The target is a thioredoxin from Bacteroidota.

Target sequence: MNPKNIDFQLKNGYVLVDFWASWCAPCKMMAPELNELAEDTSLKLTVAKVNVEQYQQLANKYKIKNLPTLVLFHKGKEVHRLIGFKNKKAIVKEIQSFLS

Starting binder sequence: PSEMEEFREETLRVLDRLAERGDEETREVAEEAKEAVREGSERRIRNSMRILEEMEKSEDVEDAIFRLFLFYAALNSQ

Folding the sequences together gives this model.
């Protein structure tokens, strides 16, 4: 028996948020890696980007001190962060156990 | 309450703060966003984010946009 899932109770809402700035060269180098990560449907992961030049108060709230910084959220709560440039393989290695 | 319902309530609290501390235009946008969140309407949530992104940024506006986005993403992850 495989009944329809009830709304919202079975969701695994993992969001990886990339805090970046236009002056940040390593951030720009990481963008294609993040695009590949976002396209990997096996991960059940949403990838989002926050420009700290436009969202200064938000960056302060999450104490973003170095760029790029990736923050993994689960249903609105921070569960992990990665600081500095990482390629797709390194990112997956650090976060995959959360996603299982 | 489920983790998702707790998340909905946290999102609503951020929008309440925006409505309480904002001007009349901001309050109207915040109230519409709250209804979108209660309904779980992806279209209305996306529209609310678009409108808020055009407003002058403040701590409350930035919080609202971000919490709405995280909530929107959670709705789409299933």
């Amino acid at each position: 028996m495989n009944p329809k899932n009830i709304d919202f109770q079975l969701k695994n809402g993992y969001v990886l948020v990339d805090f970046w700035a236009s002056w940040c060269a390593p951030c720009k180098m990481m963008a294609p890696e993040l695009n590949e990560l976002a396209e990997d449907t096996s991960l059940k992961l949403t990838v989002a980007k926050v420009n700290v030049e436009q969202y200064q108060q938000l960056a302060n709230k999450y104490k973003i001190k170095n760029l790029p910084t990736l923050v993994l959220f689960h249903k609105g709560k921070e569960v992990h962060r990665l600081i500095g440039f990482k390629n797709k393989k390194a990112i997956v290695k650090e976060i995959q156990s959360f996603l299982s | 309450p489920s983790e998702m319902e707790e998340f909905r309530e946290e999102t609503l609290r951020v929008l309440d703060r925006l409505a309480e501390r904002g001007d009349e235009e901001t309050r109207e946008v915040a109230e519409e966003a709250k209804e979108a969140v209660r309904e779980g309407s992806e279209r209305r949530i996306r529209n609310s984010m678009r409108i808020l992104e055009e407003m002058e940024k403040s701590e409350d506006v930035e919080d609202a946009i971000f919490r709405l986005f995280l909530f929107y993403a959670a709705l789409n992850s299933q």

All structures and outcomes described here come from computation, not from experiment.

## Mutant 1

F7L, in helix 1 of the binder, scores level with the starting design, which remains the reference. Leucine rests against the target's Lys75 and Gly76 just as phenylalanine does, suggesting that this loop contact needs no aromatic ring.

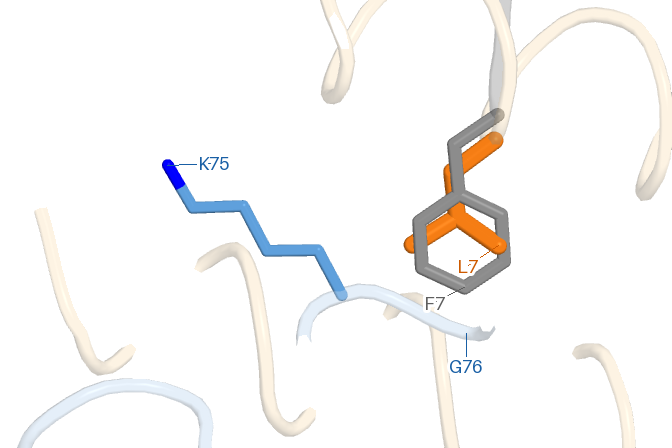
F7L beside target Lys75 and Gly76, with the old side chain gray, the new one orange and target residues blue. In every panel, a dashed line is a polar contact in that particular model; the text goes by what most predictions agree on, which may be fewer bonds.

## Mutant 2

Combining E62R, F66L, L70A and Q78V scores far below the reference, and no reliable binding mode emerges. In the reference, the binder's Glu62 hydrogen-bonds to the target backbone at Gln57 and Leu58, while its Phe66 and Leu70 cover a largely hydrophobic patch that includes target Val15, Val17, Leu58 and Phe73. Reversing the charge and shrinking both nonpolar side chains plausibly undermines helix 4's hold, though the effects cannot be separated.

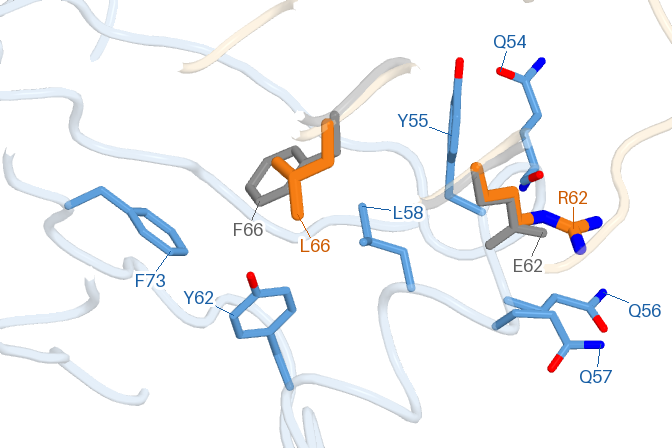
F66L and E62R laid onto the reference pose, near target Tyr55, Gln57, Leu58 and Phe73.

## Mutant 3

The mutant with E53P, E62R, R67Q and L75I scores below the reference. In a shifted pose, binder Arg62 bonds to the backbone of target Gln54 instead of Gln57 and Leu58, and binder Gln67 lacks the arginine's bond to target Gly76. The new proline meets target Pro3, but salt bridges to target Lys61 and Lys77 disappear. No single mutation can be blamed.

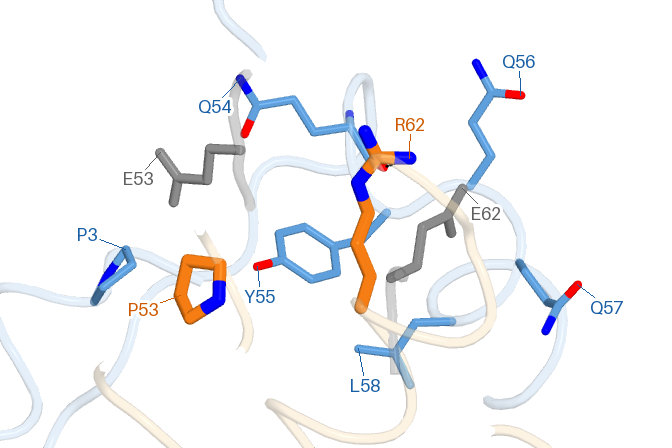
E62R and E53P with target Pro3 and Gln54 through Leu58.

## Mutant 4

L75Y, in helix 4, leaves the score essentially unchanged. The tyrosine reaches target Leu10, where leucine has no stable partner, but the added contact brings no evident benefit.

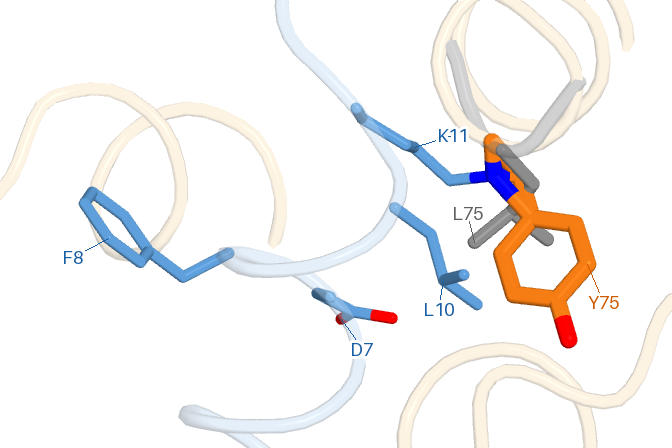
L75Y near target Asp7, Phe8, Leu10 and Lys11.

## Mutant 5

L75K also scores on a par with the reference. Neither leucine nor lysine engages the target consistently, so in this pose the position appears to tolerate quite different chemistries.

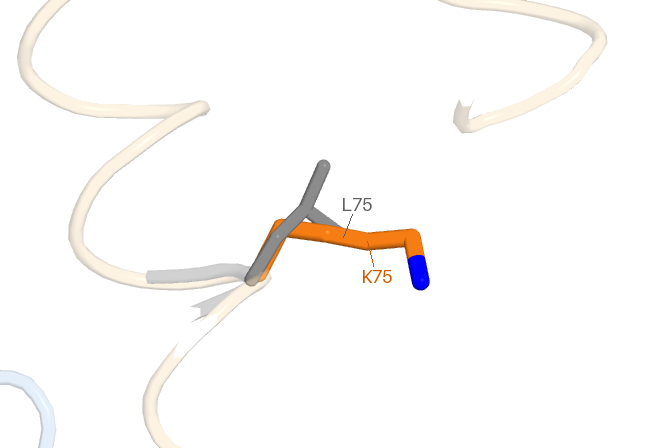
L75K, with no target residue close enough to be drawn.

## Mutant 6

Together, F7I, R8Y, D63L and F66Y score far below the reference and yield no dependable pose. Binder Leu63 cannot form the aspartate's salt bridge with target Lys61, and binder Tyr66 would bring a hydroxyl into the mostly nonpolar site that phenylalanine occupies. Either could contribute, as could the helix 1 mutations.

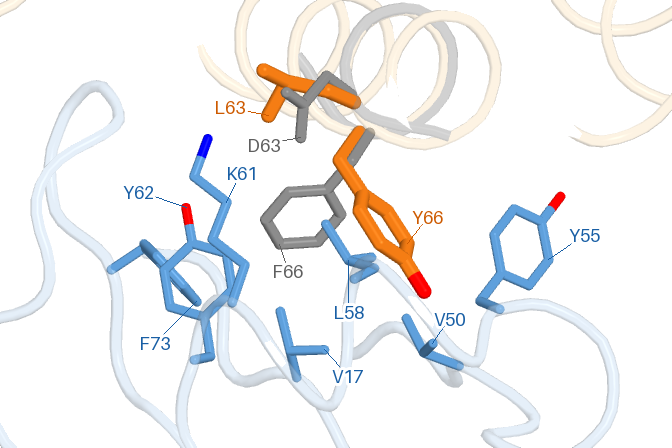
F66Y and D63L laid onto the reference pose, near target Val17, Leu58, Lys61, Tyr62 and Phe73.

## Mutant 7

A74S, in helix 4, scores above the reference and replaces it. Alanine only grazes target Gly13, and serine grazes both Gly13 and target Lys75. Such marginal contacts do not explain the gain.

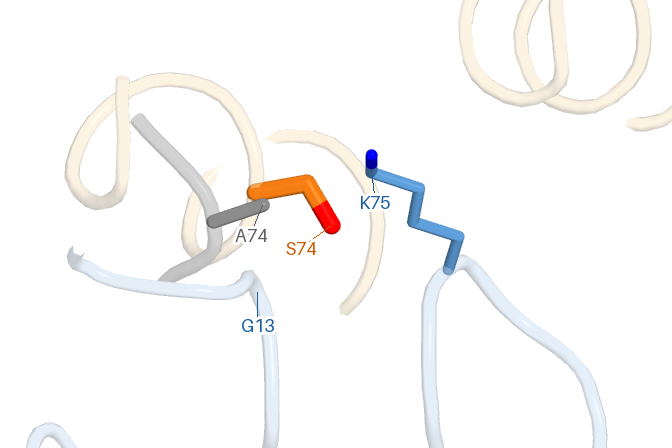
A74S beside target Gly13 and Lys75.

## Mutant 8

Adding E54D in helix 3 lifts the score above the reference, and this mutation is also carried forward. Neither acidic side chain makes a lasting target contact. Elsewhere, binder Phe66 gains packing against target Met1, and binder Phe69 against target Ile6 and Val15, so the benefit may be indirect.

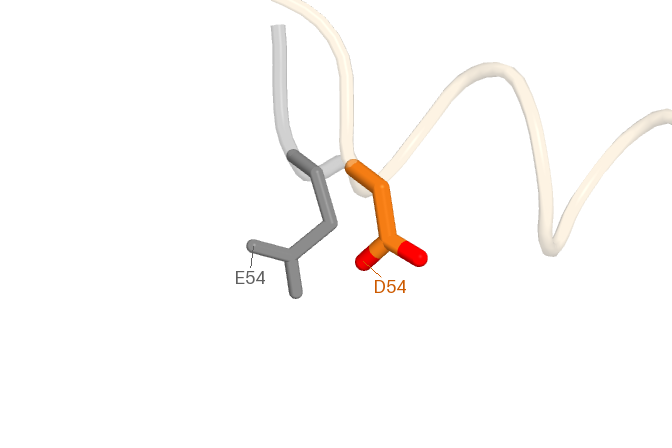
E54D, with no target residue near enough to be shown.

## Mutant 9

With I65K in helix 4, the score falls far below the reference. Lysine retains isoleucine's packing against target Tyr55 and adds a hydrogen bond to it, but binder Glu62 stops packing against target Gln57. The new bond may not repay the cost of partly burying a charge.

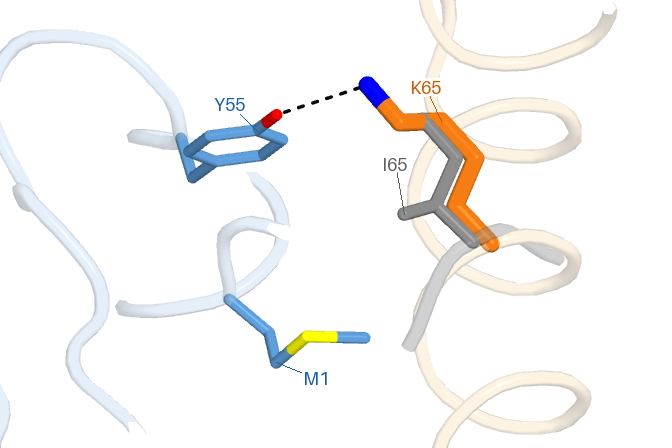
I65K with target Met1 and Tyr55.

## Mutant 10

F69E, one helical turn further along, scores far below the reference. Phenylalanine lies against target Met1, Pro3, Ile6, Val15 and Ala48, whereas glutamate only brushes Ala48, and the binder changes position. This hydrophobic surface probably offers a carboxylate nothing to replace the water it must shed.

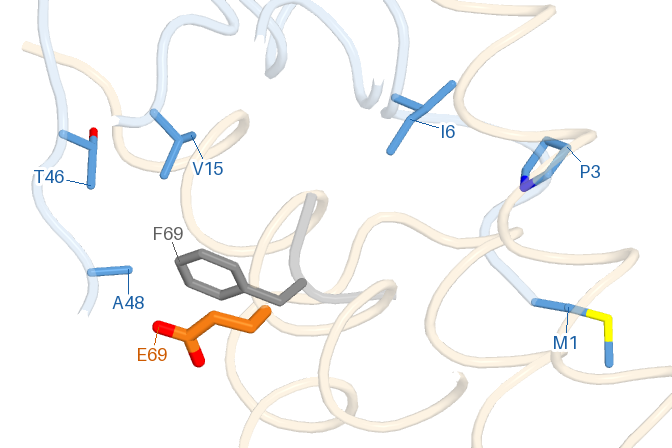
F69E among target Met1, Pro3, Ile6, Val15, Thr46 and Ala48.

## Mutant 11

L70V likewise lands far below the reference. Leucine packs against Val15 and Phe73 on the target's strands, while the shorter valine loses Phe73 and hardly reaches Val15. Binder Arg67 also loses its packing against target Gly76. Hydrophobicity alone seems insufficient here without leucine's reach and shape.

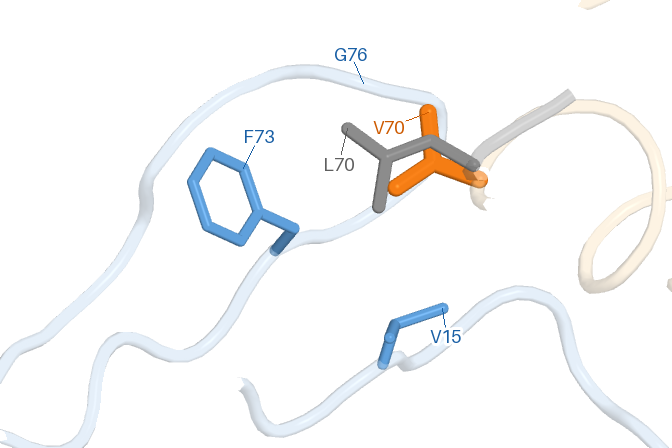
L70V facing target Val15, Phe73 and Gly76.

## Mutant 12

The set K57Y, I65M, F69W and Q78H scores far below the reference, with no trustworthy placement on the target. It alters binder residues 57 and 65, which lie against target Tyr55, and enlarges residue 69 on the hydrophobic surface. Crowding is one possible cause, but no mutation is isolated.

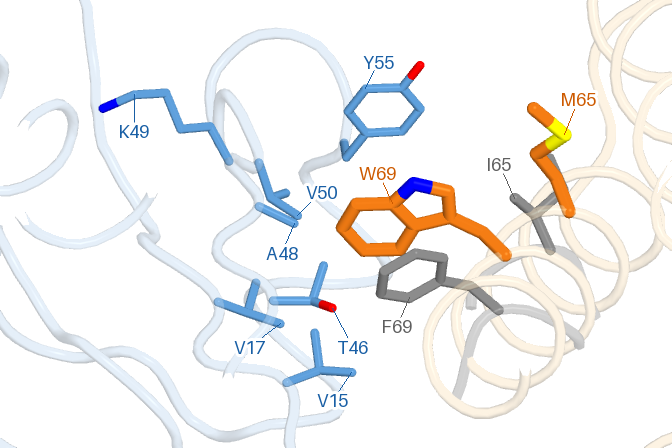
F69W and I65M near target Val15, Val17, Ala48, Val50 and Tyr55.

## Mutant 13

E3L, in helix 1, scores below the reference. Glutamate forms a salt bridge with target Lys75, which leucine can only skim. Losing the charge pair is the likely cost in this pose.

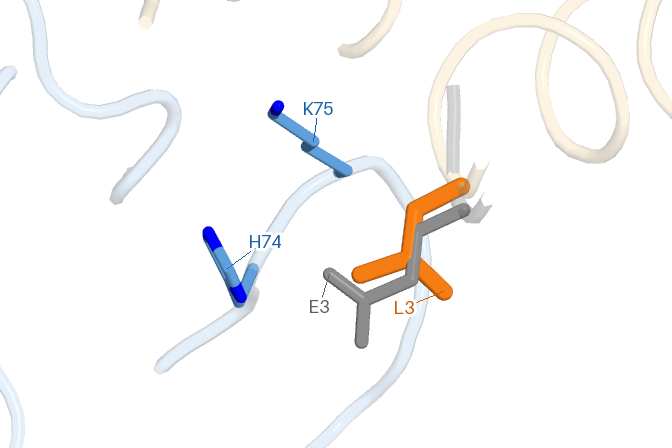
E3L beside target His74 and Lys75.

## Mutant 14

A mutant carrying E53S, K57E, L70I and Q78D scores far below the reference, and its pose is uncertain. It replaces the binder's Glu53, which bonds to the backbone of target Met1, and its Lys57, which lies against target Tyr55. Isoleucine at binder position 70 is β-branched like valine and may fit poorly for similar reasons, although the accompanying mutations leave this open.

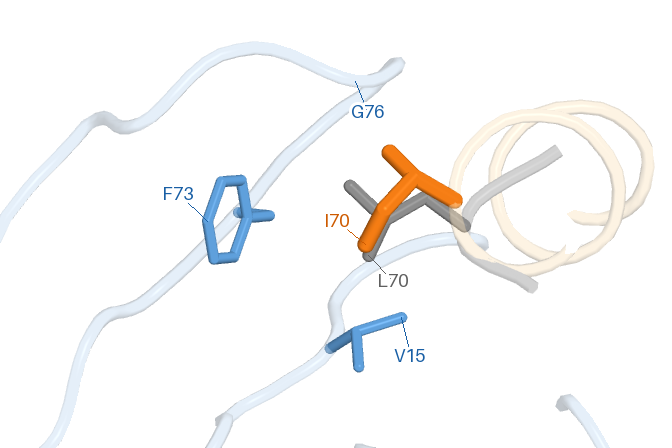
L70I with target Val15, Phe73 and Gly76.

## Mutant 15

M4S, S48A, I65A and F69L together score above the reference, and all are carried forward. The binder settles into a new position. Its Ser4 hydrogen-bonds to target Asp7 and Lys75 and packs against Ile6 and Leu10, whereas methionine only grazes Lys75. Binder Ala65 still meets target Tyr55, binder Leu69 keeps only the contact with target Ala48, and binder residue 48 remains without a stable partner.

Binder Ser2 also bonds to target Asp7, while salt bridges to target Lys11 and Lys75 are lost. Smaller side chains may let helix 1 seat against the target's N-terminal helix, but the credit belongs to the combination.

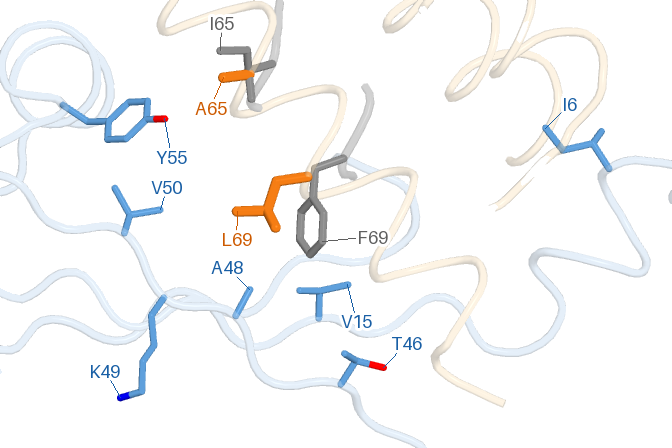
F69L and I65A near target Ile6, Val15, Ala48, Val50 and Tyr55.

## Mutant 16

E59R, in helix 4, scores about the same as the reference and is not retained. Both side chains make only glancing contact with target Gln57, which may explain why the charge reversal is tolerated.

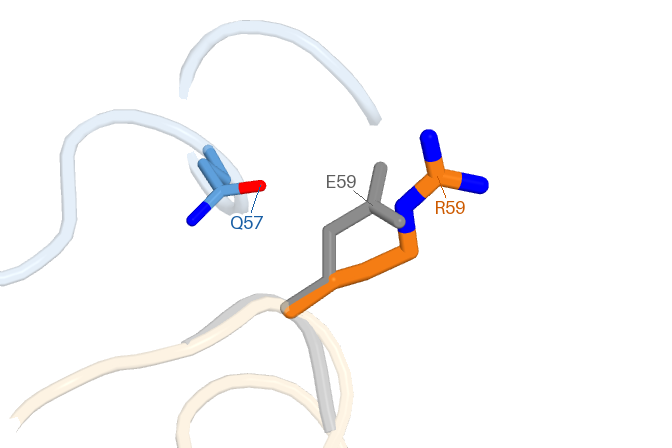
E59R beside target Gln57.

## Mutant 17

E62Q drops the score far below the reference. Glutamate hydrogen-bonds to the backbone of target Gln56, Gln57 and Leu58, at the start of a helix. Glutamine keeps the packing but loses the Gln56 bond, and binder Arg67 no longer bonds to target Tyr62. A carboxylate probably caps the exposed backbone NH groups better than a neutral amide can.

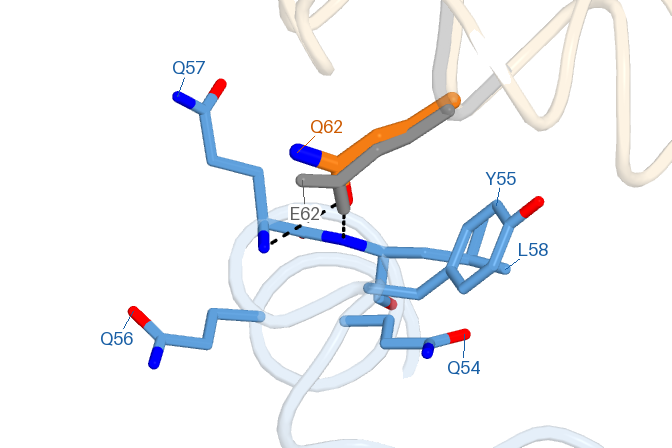
E62Q against target Gln54 through Leu58.

## Final design and target preferences

The best design is mutant 15, which carries M4S, S48A, E54D, I65A, F69L and A74S. It scores far above the starting design, and its interface is predicted with confidence.

Final binder sequence: PSESEEFREETLRVLDRLAERGDEETREVAEEAKEAVREGSERRIRNAMRILEDMEKSEDVEDAAFRLLLFYASLNSQ

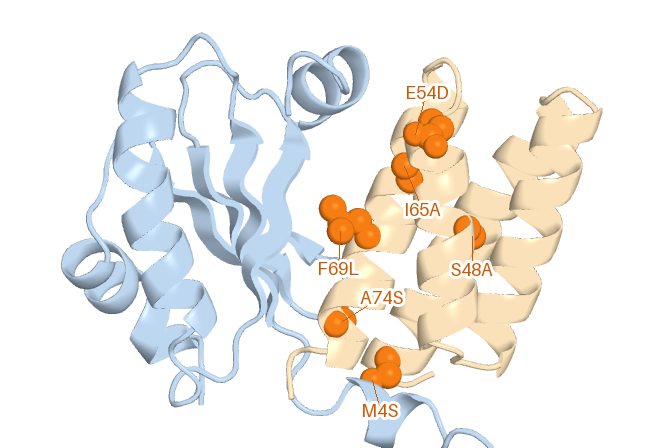
The final complex, with the target pale blue, the binder pale orange and side chains that differ from the start as orange spheres.

The predictions favor an interface carried by binder helix 4, with glutamate at position 62 to cap the target backbone at Gln56 through Leu58 and leucine at 70 against target Val15 and Phe73. Between them, binder Phe66 covers target Val17, Phe19, Val50, Leu58, Tyr62 and Phe73, although it is never mutated alone. Binder positions 65 and 69 suit nonpolar side chains, which can be as small as alanine and leucine in the final combination.

At the edges, the final model pairs binder Asp63 with target Lys61, binder Arg67 with target Tyr62 and Gly76, and binder Ser2 and Ser4 with target Asp7. Binder Glu3 helps in the earlier pose, where it reaches target Lys75. Positions 7, 59 and 75 tolerate the single substitutions tried, while Asp54 and Ser74 are favored for less clear reasons.

The predictions argue against neutralizing binder Glu62, shortening Leu70 to valine, or placing lysine at 65 or glutamate at 69, even when the change adds a hydrogen bond.